# Fitting a minibinder to a DUF2096 protein

The binder covers a patch of strands and loops on a DUF2096 domain-containing protein from Thermoprotei. This surface mixes charged side chains, mostly positive, with nonpolar ones and includes the target's C-terminal tail.

Target sequence: MNTVKILIDLAKSPRITITNENAIELLECIIEKHGMTRDLEEALRIVNNFDEYYRILRKKFEDYISPPKNQRDVIEGRVIVHKLKLFTENNEKKIEIVFDRRVDLELLKTCLEEIGYEEIVVEKQLF

Starting minibinder, 86 residues: HLSPEERIEAGLFKLNALAKKYGLDLLYSQLSKLIENDPGEALDKYARIMQFIEDEGVDAFVAELEEFFNPEQQERVKAAVEELLQ

Predicted complex (target, then binder):
């Protein structure tokens, strides 16, 4: 069964952890349905260039990249991606996507289903 | 004079101290663990929590905690946040 977990904490931002390939597909689906935003454009660039950005993060000793956000999108609640974490696990490239707190959860679920996830679990936690 | 980053850091530390002061053991222990293990993430989550409170208010924030805290504990969280914001 192909399952993904959406974690929501006190910061109210949904987050998911998926493979780099699935992150590309997810972001493309979101762009198609939501429209392009500055954060989505940069997030897609990052996941398409995993190795380059992974080296940058390790060189800076940082865990997360925060894509730039267009101020009008912030005001209008159109920002989708808050930050990304790039890592490897068992030789597999993984992305943790932290979404903006105002993101439409149904948009996320719809796109996750379209790219092949059969079960989507929403889980709340303090942190 | 404190930089924006230093103000956020001071606020995070004060929230953790207030969690202890008000006997919010779950909040204190989990926040302390996060600060110790991943201080950058702790600062980012603190900033986003403060932004939520600014946008939606303290009562909305406390209402989202009902899964973790009973009503008496929710009143303590509200008191802690109100003291933090002074």
């Amino acid at each position: 069964m192909n399952t993904v977990k959406i974690l929501i904490d006190l910061a109210k931002s949904p987050r998911i952890t998926i493979t780099n390939e699935n992150a590309i597909e997810l972001l493309e689906c979101i762009i198609e349905k939501h429209g392009m935003t500055r954060d989505l454009e940069e997030a897609l660039r990052i996941v398409n260039n995993f190795d380059e950005y992974y080296r940058i993060l390790r060189k800076k000793f940082e865990d997360y990249i925060s894509p730039p956000k267009n101020q009008r999108d912030v005001i209008e609640g159109r920002v989708i991606v808050h930050k990304l974490k790039l890592f490897t696990e068992n030789n597999e490239k993984k992305i943790e996507i932290v979404f903006d707190r105002r993101v439409d959860l149904e948009l996320l679920k719809t796109c996750l289903e379209e790219i092949g996830y059969e079960e989507i679990v929403v889980e709340k936690q303090l942190f | 004079h404190l930089s924006p980053e230093e103000r956020i850091e001071a606020g995070l530390f004060k929230l953790n101290a207030l969690a202890k002061k008000y006997g919010l053991d779950l909040l204190y222990s989990q926040l302390s663990k996060l600060i110790e293990n991943d201080p950058g993430e702790a600062l980012d989550k603190y900033a986003r929590i403060m932004q939520f409170i600014e946008d939606e208010g303290v009562d909305a924030f406390v209402a989202e905690l009902e899964e973790f805290f009973n009503p008496e504990q929710q009143e303590r969280v509200k008191a802690a946040v109100e003291e933090l914001l002074q």

The binder's helix 2 lies against target Leu126 and Phe127. Helix 3 runs from target Arg15 and Lys83 past Ala11 to Arg101, and helix 4 meets target Leu10, Lys12 and Lys124.

All structures and outcomes here come from computation, not from an assay. Each step mutates the running best binder, initially the starting design, and is compared with it.

## Around target Leu10 and Lys12

Step 1. True or false: the L65F variant would outperform the running best in predicted binding.

Prediction: True, it would outperform it. On helix 4, binder Leu65 rests against target Leu10, and Phe65 keeps that partner. The larger ring may fill the space more fully. L65F is carried forward.

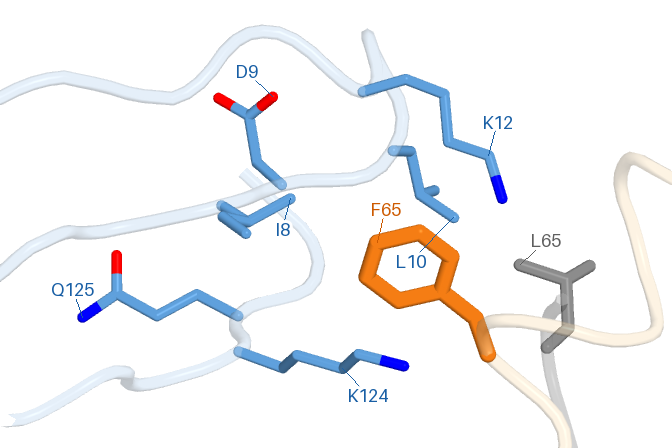
L65F near target Leu10 and Lys124, with the old side chain gray, the new one orange and target residues blue. These views use one predicted model apiece and draw its polar contacts as dashes; the description keeps to bonds found in a majority of the models.

Step 2. Is F65I likely to harm binding?

Prediction: Yes, likely very harmful. Binder Phe65 touches target Leu10, but the isoleucine variant cannot be placed reliably, so its contacts are unknown. Since leucine can also reach Leu10, isoleucine's branching near the backbone may be the difficulty. Phe65 stays.

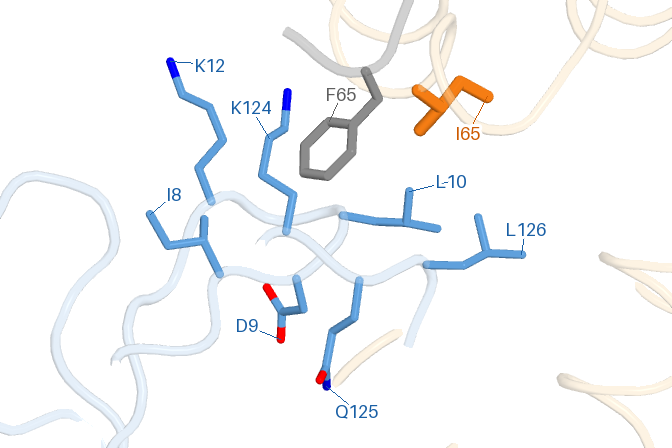
F65I near target Leu10 and Leu126.

Step 3. Give a verdict on F52E: tighter, looser, or the same predicted binding?

Prediction: Looser. On helix 3, binder Phe52 lies against target Lys12 and Arg101. Glu52 keeps both contacts and adds salt bridges, while binder Glu56 switches from Arg101 to Lys12. The new pairs may not repay the cost of stripping water from a carboxylate. Phe52 stays.

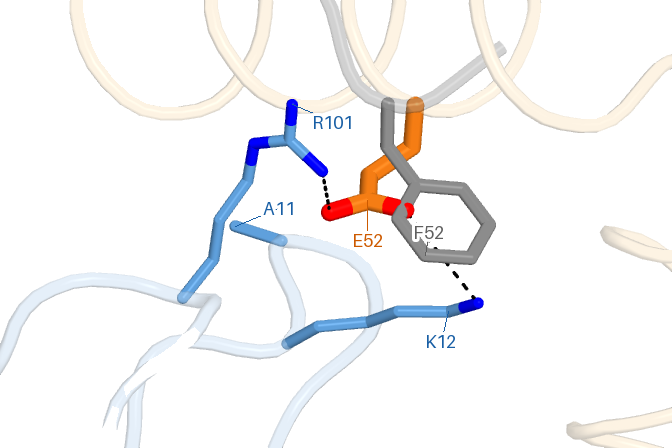
F52E beside target Lys12 and Arg101.

## Behind the interface

Step 4. Describe the expected binding consequence of L15F.

Prediction: Improvement. Binder position 15, on helix 1, makes no lasting target contact as either residue. Binder Glu64 regains a salt bridge to target Lys124 seen in the starting design. Better internal packing is possible, but the contacts do not establish a cause. L15F is kept.

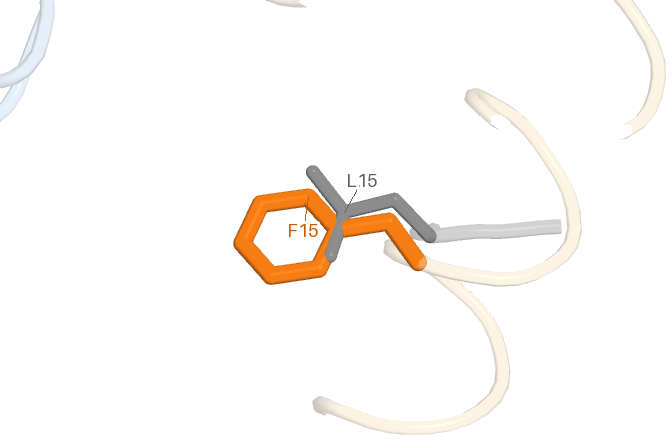
L15F, with no target residue near enough to draw.

## Between target Lys12 and Arg101

Step 5. True or false: Q51E+E64Q would outperform the running best in modelled binding.

Prediction: True, it would outperform it. On helix 3, binder Gln51 has no steady partner, whereas Glu51 grazes target Arg101. On helix 4, binder Gln64 gives up glutamate's salt bridges to target Lys12 and Lys124, but stays against Lys12, touches target Leu10 and hydrogen bonds to its backbone.

Elsewhere, binder Asp55 settles against Arg101, binder Lys45 and Arg48 leave target Ala11, and Arg48 moves away from the like charge of target Arg15. This step alone cannot divide the credit. Both mutations are kept.

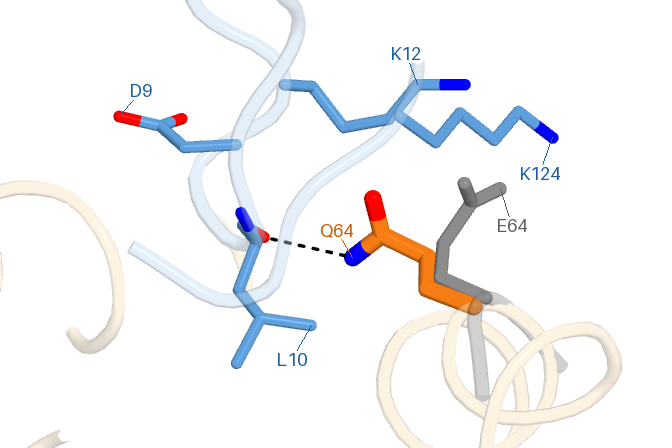
E64Q near target Leu10, Lys12 and Lys124.

Step 6. Is F52L likely to harm binding?

Prediction: No, likely beneficial. Binder Leu52 retains the ring's contacts with target Lys12 and Arg101 and adds Ala11. Binder Glu56 shifts its salt bridge from Arg101 to Lys12, and binder Gln64 loses its hold on target Leu10. A smaller nonpolar side chain seems to nestle better here. F52L is kept.

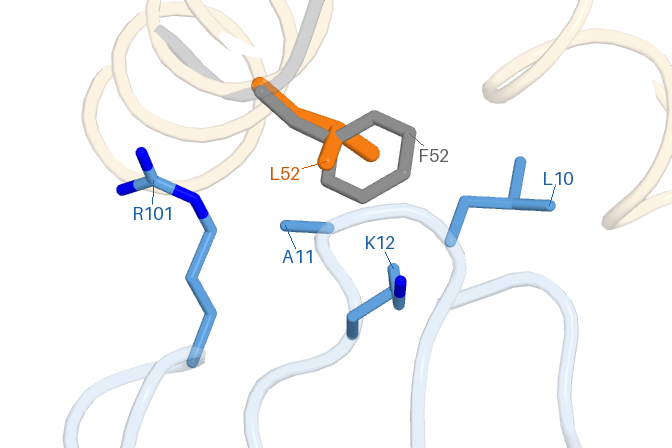
F52L beside target Ala11, Lys12 and Arg101.

Step 7. Give a verdict on L52Q: tighter, looser, or the same computed binding?

Prediction: Looser. Binder Gln52 still touches target Lys12 but loses leucine's packing against Ala11 and Arg101. Both it and binder Gln64 hydrogen bond to the target's Leu10 backbone, and binder Glu56 pairs with Arg101. As with glutamate, polar bonds appear a poor trade for nonpolar packing here. Leu52 stays.

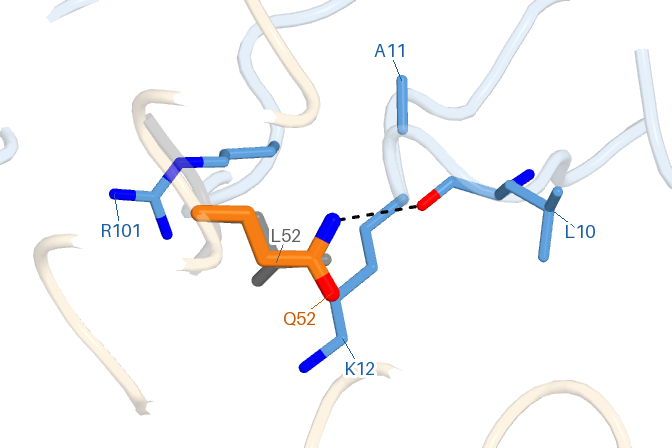
L52Q near target Leu10, Ala11 and Lys12.

Step 8. What is the expected binding consequence of Q64W+F65L?

Prediction: Decline. Binder Gln64 touches only target Lys12, while Trp64 also reaches Ile8, Leu10 and Lys124 and makes backbone hydrogen bonds. Binder Leu65 keeps target Leu10 but loses the ring's contact with Leu126. Binder Glu67 and Phe69 pick up target Lys124 and Leu126, respectively.

More contacts need not mean a better design. Step 1 suggests that losing Phe65 contributes, but tryptophan's own effect is not isolated. Neither mutation is kept.

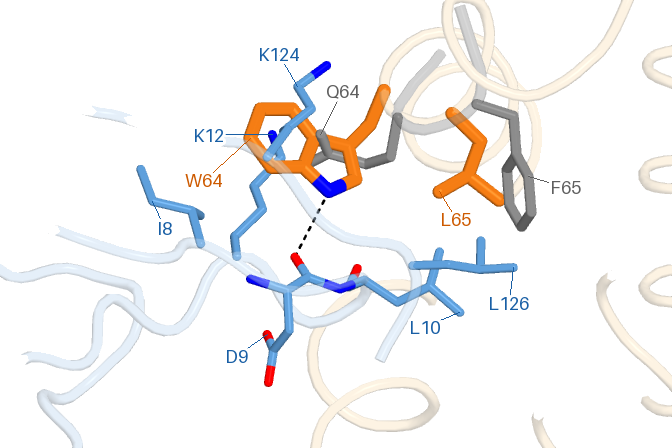
Q64W+F65L near target Ile8, Leu10, Lys124 and Leu126.

Step 9. True or false: I49V would outperform the running best in predicted binding.

Prediction: False, it would underperform. On helix 3, binder Ile49 spans target Leu10 and Ala11. Valine, one carbon smaller, reaches only Ala11, and binder Phe61 also loses Leu10. New contacts from binder Arg48 to target Asp9, Ala11 and Ser13 apparently do not compensate. Ile49 stays.

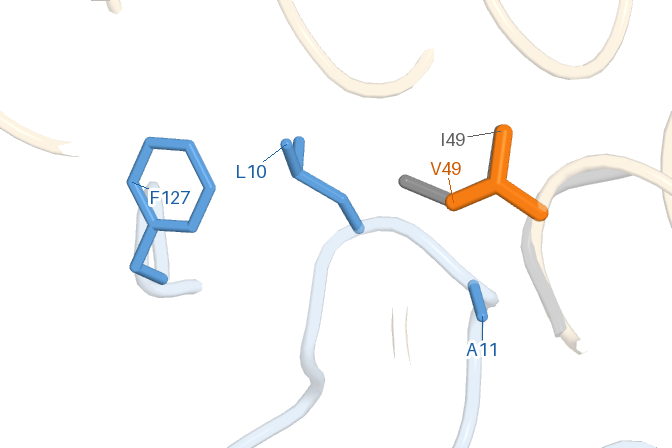
I49V beside target Leu10 and Ala11.

Step 10. Is E51G likely to harm binding?

Prediction: Yes, likely harmful. In the running best, binder Glu51 forms a salt bridge with target Arg101, while glycine offers only a backbone hydrogen bond. Both the missing charge and glycine's tendency to destabilize helices could matter. Glu51 stays.

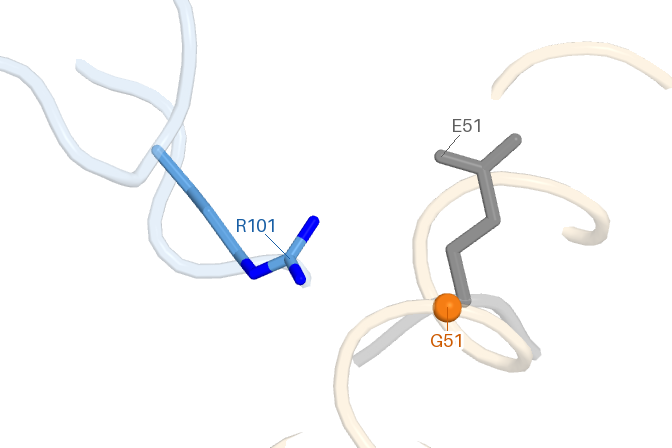
E51G beside target Arg101.

## Along target Lys124

Step 11. Give a verdict on F68R: tighter, looser, or the same modelled binding?

Prediction: Looser. Binder Phe68, in the loop after helix 4, lies across target Lys124, Gln125 and Leu126. Arginine only brushes Lys124 and Leu126. A flat, neutral ring probably suits this stretch better than a positive charge beside a lysine. Phe68 stays.

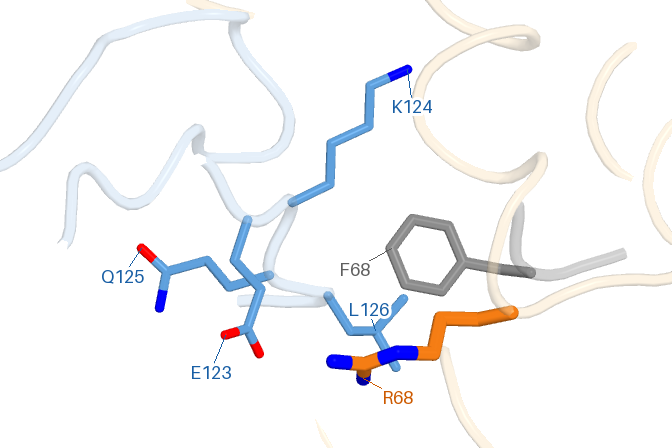
F68R near target Lys124, Gln125 and Leu126.

Step 12. Describe the expected binding consequence of Q64E.

Prediction: Decline, and a large one. Binder Glu64 keeps glutamine's contact with target Lys12 and adds salt bridges to Lys12 and Lys124, so its contacts do not explain the drop. Partly burying a charge may be costly. This reversal isolates one mutation from step 5 and supports Gln64, which stays.

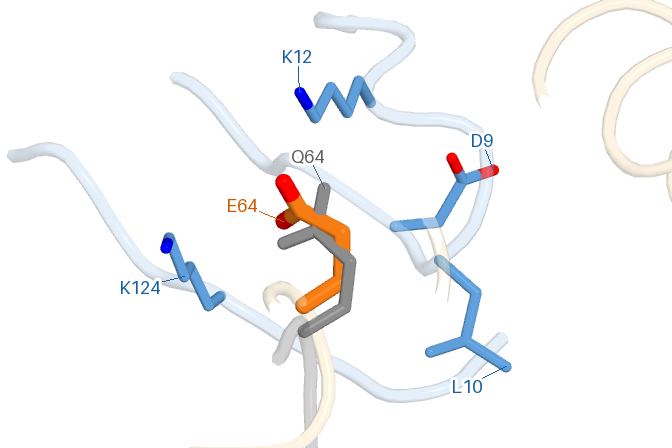
Q64E beside target Lys12 and Lys124.

## From target Lys83 to the tail

Step 13. True or false: E41G would outperform the running best in computed binding.

Prediction: False, it would underperform. Early in helix 3, binder Glu41 forms salt bridges with target Arg15 and Lys83 and leans on Tyr64. Glycine scarcely reaches Lys83, and binder Ile49 and Phe61 lose target Leu10. The acid plausibly anchors this end of the helix. Glu41 stays.

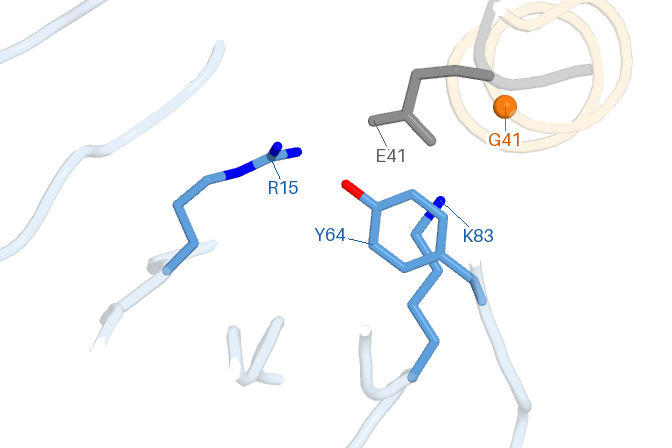
E41G near target Arg15, Tyr64 and Lys83.

Step 14. Is F61V likely to harm binding?

Prediction: Yes, likely very harmful. On helix 4, binder Phe61 presses against target Leu10, whereas valine has no consistent target contact. It is probably too short to cover the leucine and may also leave a gap within the binder. Phe61 stays.

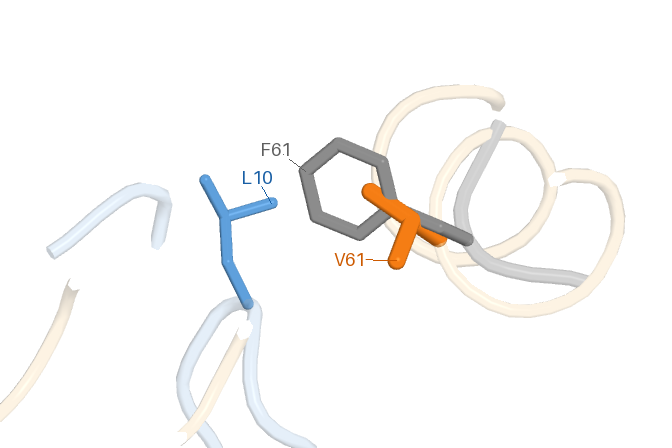
F61V near target Leu10.

Step 15. Give a verdict on L34F+E67D: tighter, looser, or the same predicted binding?

Prediction: Looser. On helix 2, binder Phe34 meets target Phe127, as leucine does. In the loop after helix 4, binder Glu67 rests against target Lys124, which the shorter aspartate hardly reaches. Binder Phe61 also loses target Leu10. Added bulk, lost reach or both could be responsible. Neither mutation is kept.

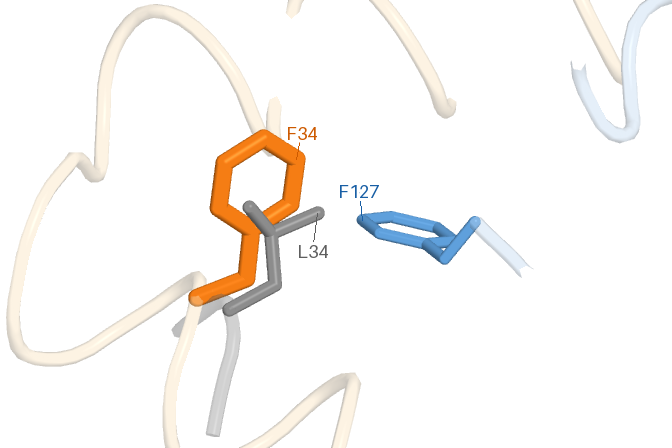
L34F beside target Phe127.

Step 16. What is the expected binding consequence of R48Y?

Prediction: Decline, by a wide margin. On helix 3, binder Arg48 lies against target His82. The tyrosine variant has no dependable modelled position, so the idea that a rigid ring fits worse than flexible arginine remains a guess. Arg48 stays.

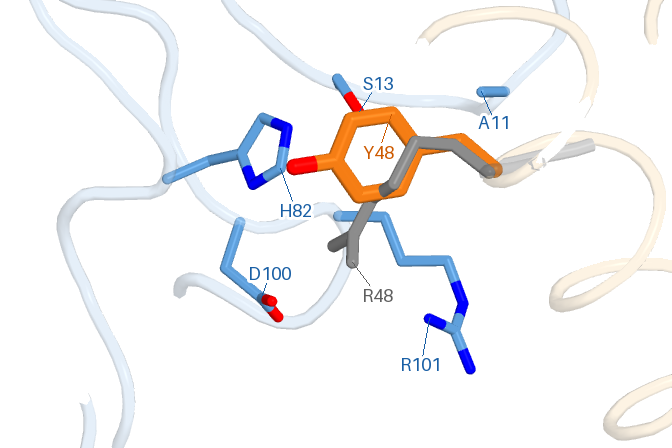
R48Y laid onto the earlier design's pose, near target Ala11, Ser13 and His82.

Step 17. True or false: L34M would outperform the running best in modelled binding.

Prediction: False, it would fall far short. Like leucine, binder Met34 touches target Phe127. However, binder Lys45 loses its hydrogen bond to that residue's backbone, and binder Glu41 and Phe61 lose target Tyr64 and Leu10, respectively. Flexible methionine may seat the binder differently, though the contacts do not explain so large a drop. Leu34 stays.

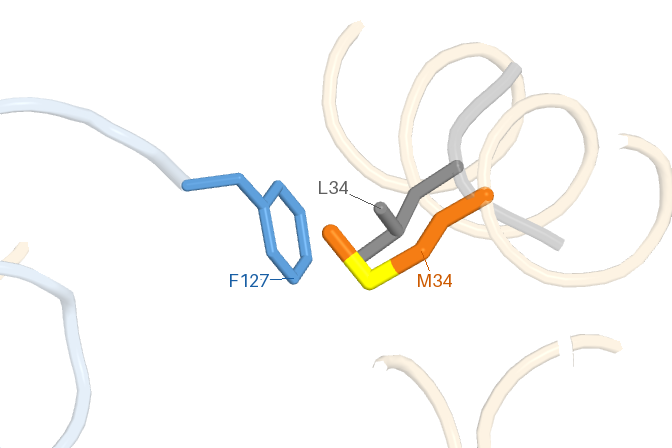
L34M beside target Phe127.

## The whole interface

The overall best carries L15F+Q51E+F52L+E64Q+F65 in place of Leu65. It is predicted to bind far better than the starting design, and its interface is modelled with confidence.

Final sequence: HLSPEERIEAGLFKFNALAKKYGLDLLYSQLSKLIENDPGEALDKYARIMELIEDEGVDAFVAQFEEFFNPEQQERVKAAVEELLQ

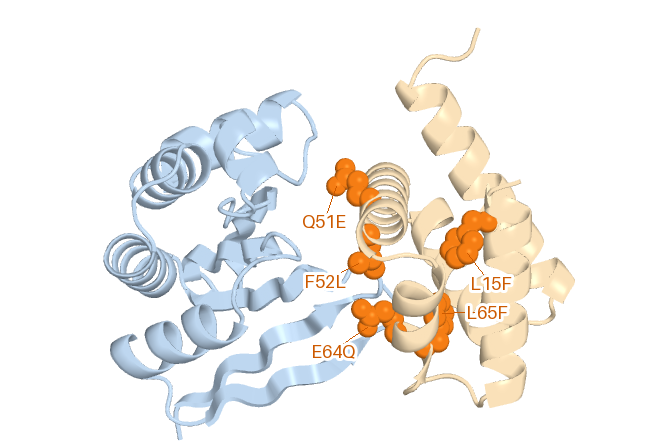
The final complex, with the target pale blue, the binder pale orange and side chains that differ from the start as orange spheres.

The predictions favor nonpolar cover for target Leu10 and Ala11, supplied by binder Ile49, Leu52, Phe61 and Phe65. At the target's tail they favor binder Leu34 and Phe68, and behind the interface, binder Phe15. Acids suit binder position 41, facing target Arg15 and Lys83, and position 51, facing target Arg101. Binder Arg48 suits target His82, while neutral Gln64 is preferred beside target Lys12.

The predictions disfavor valine at binder positions 49 and 61, isoleucine at 65, methionine at 34, tyrosine at 48, arginine at 68 and glycine in place of either acid. They also argue against polar side chains at 52 and glutamate at 64, even though these add hydrogen bonds or salt bridges.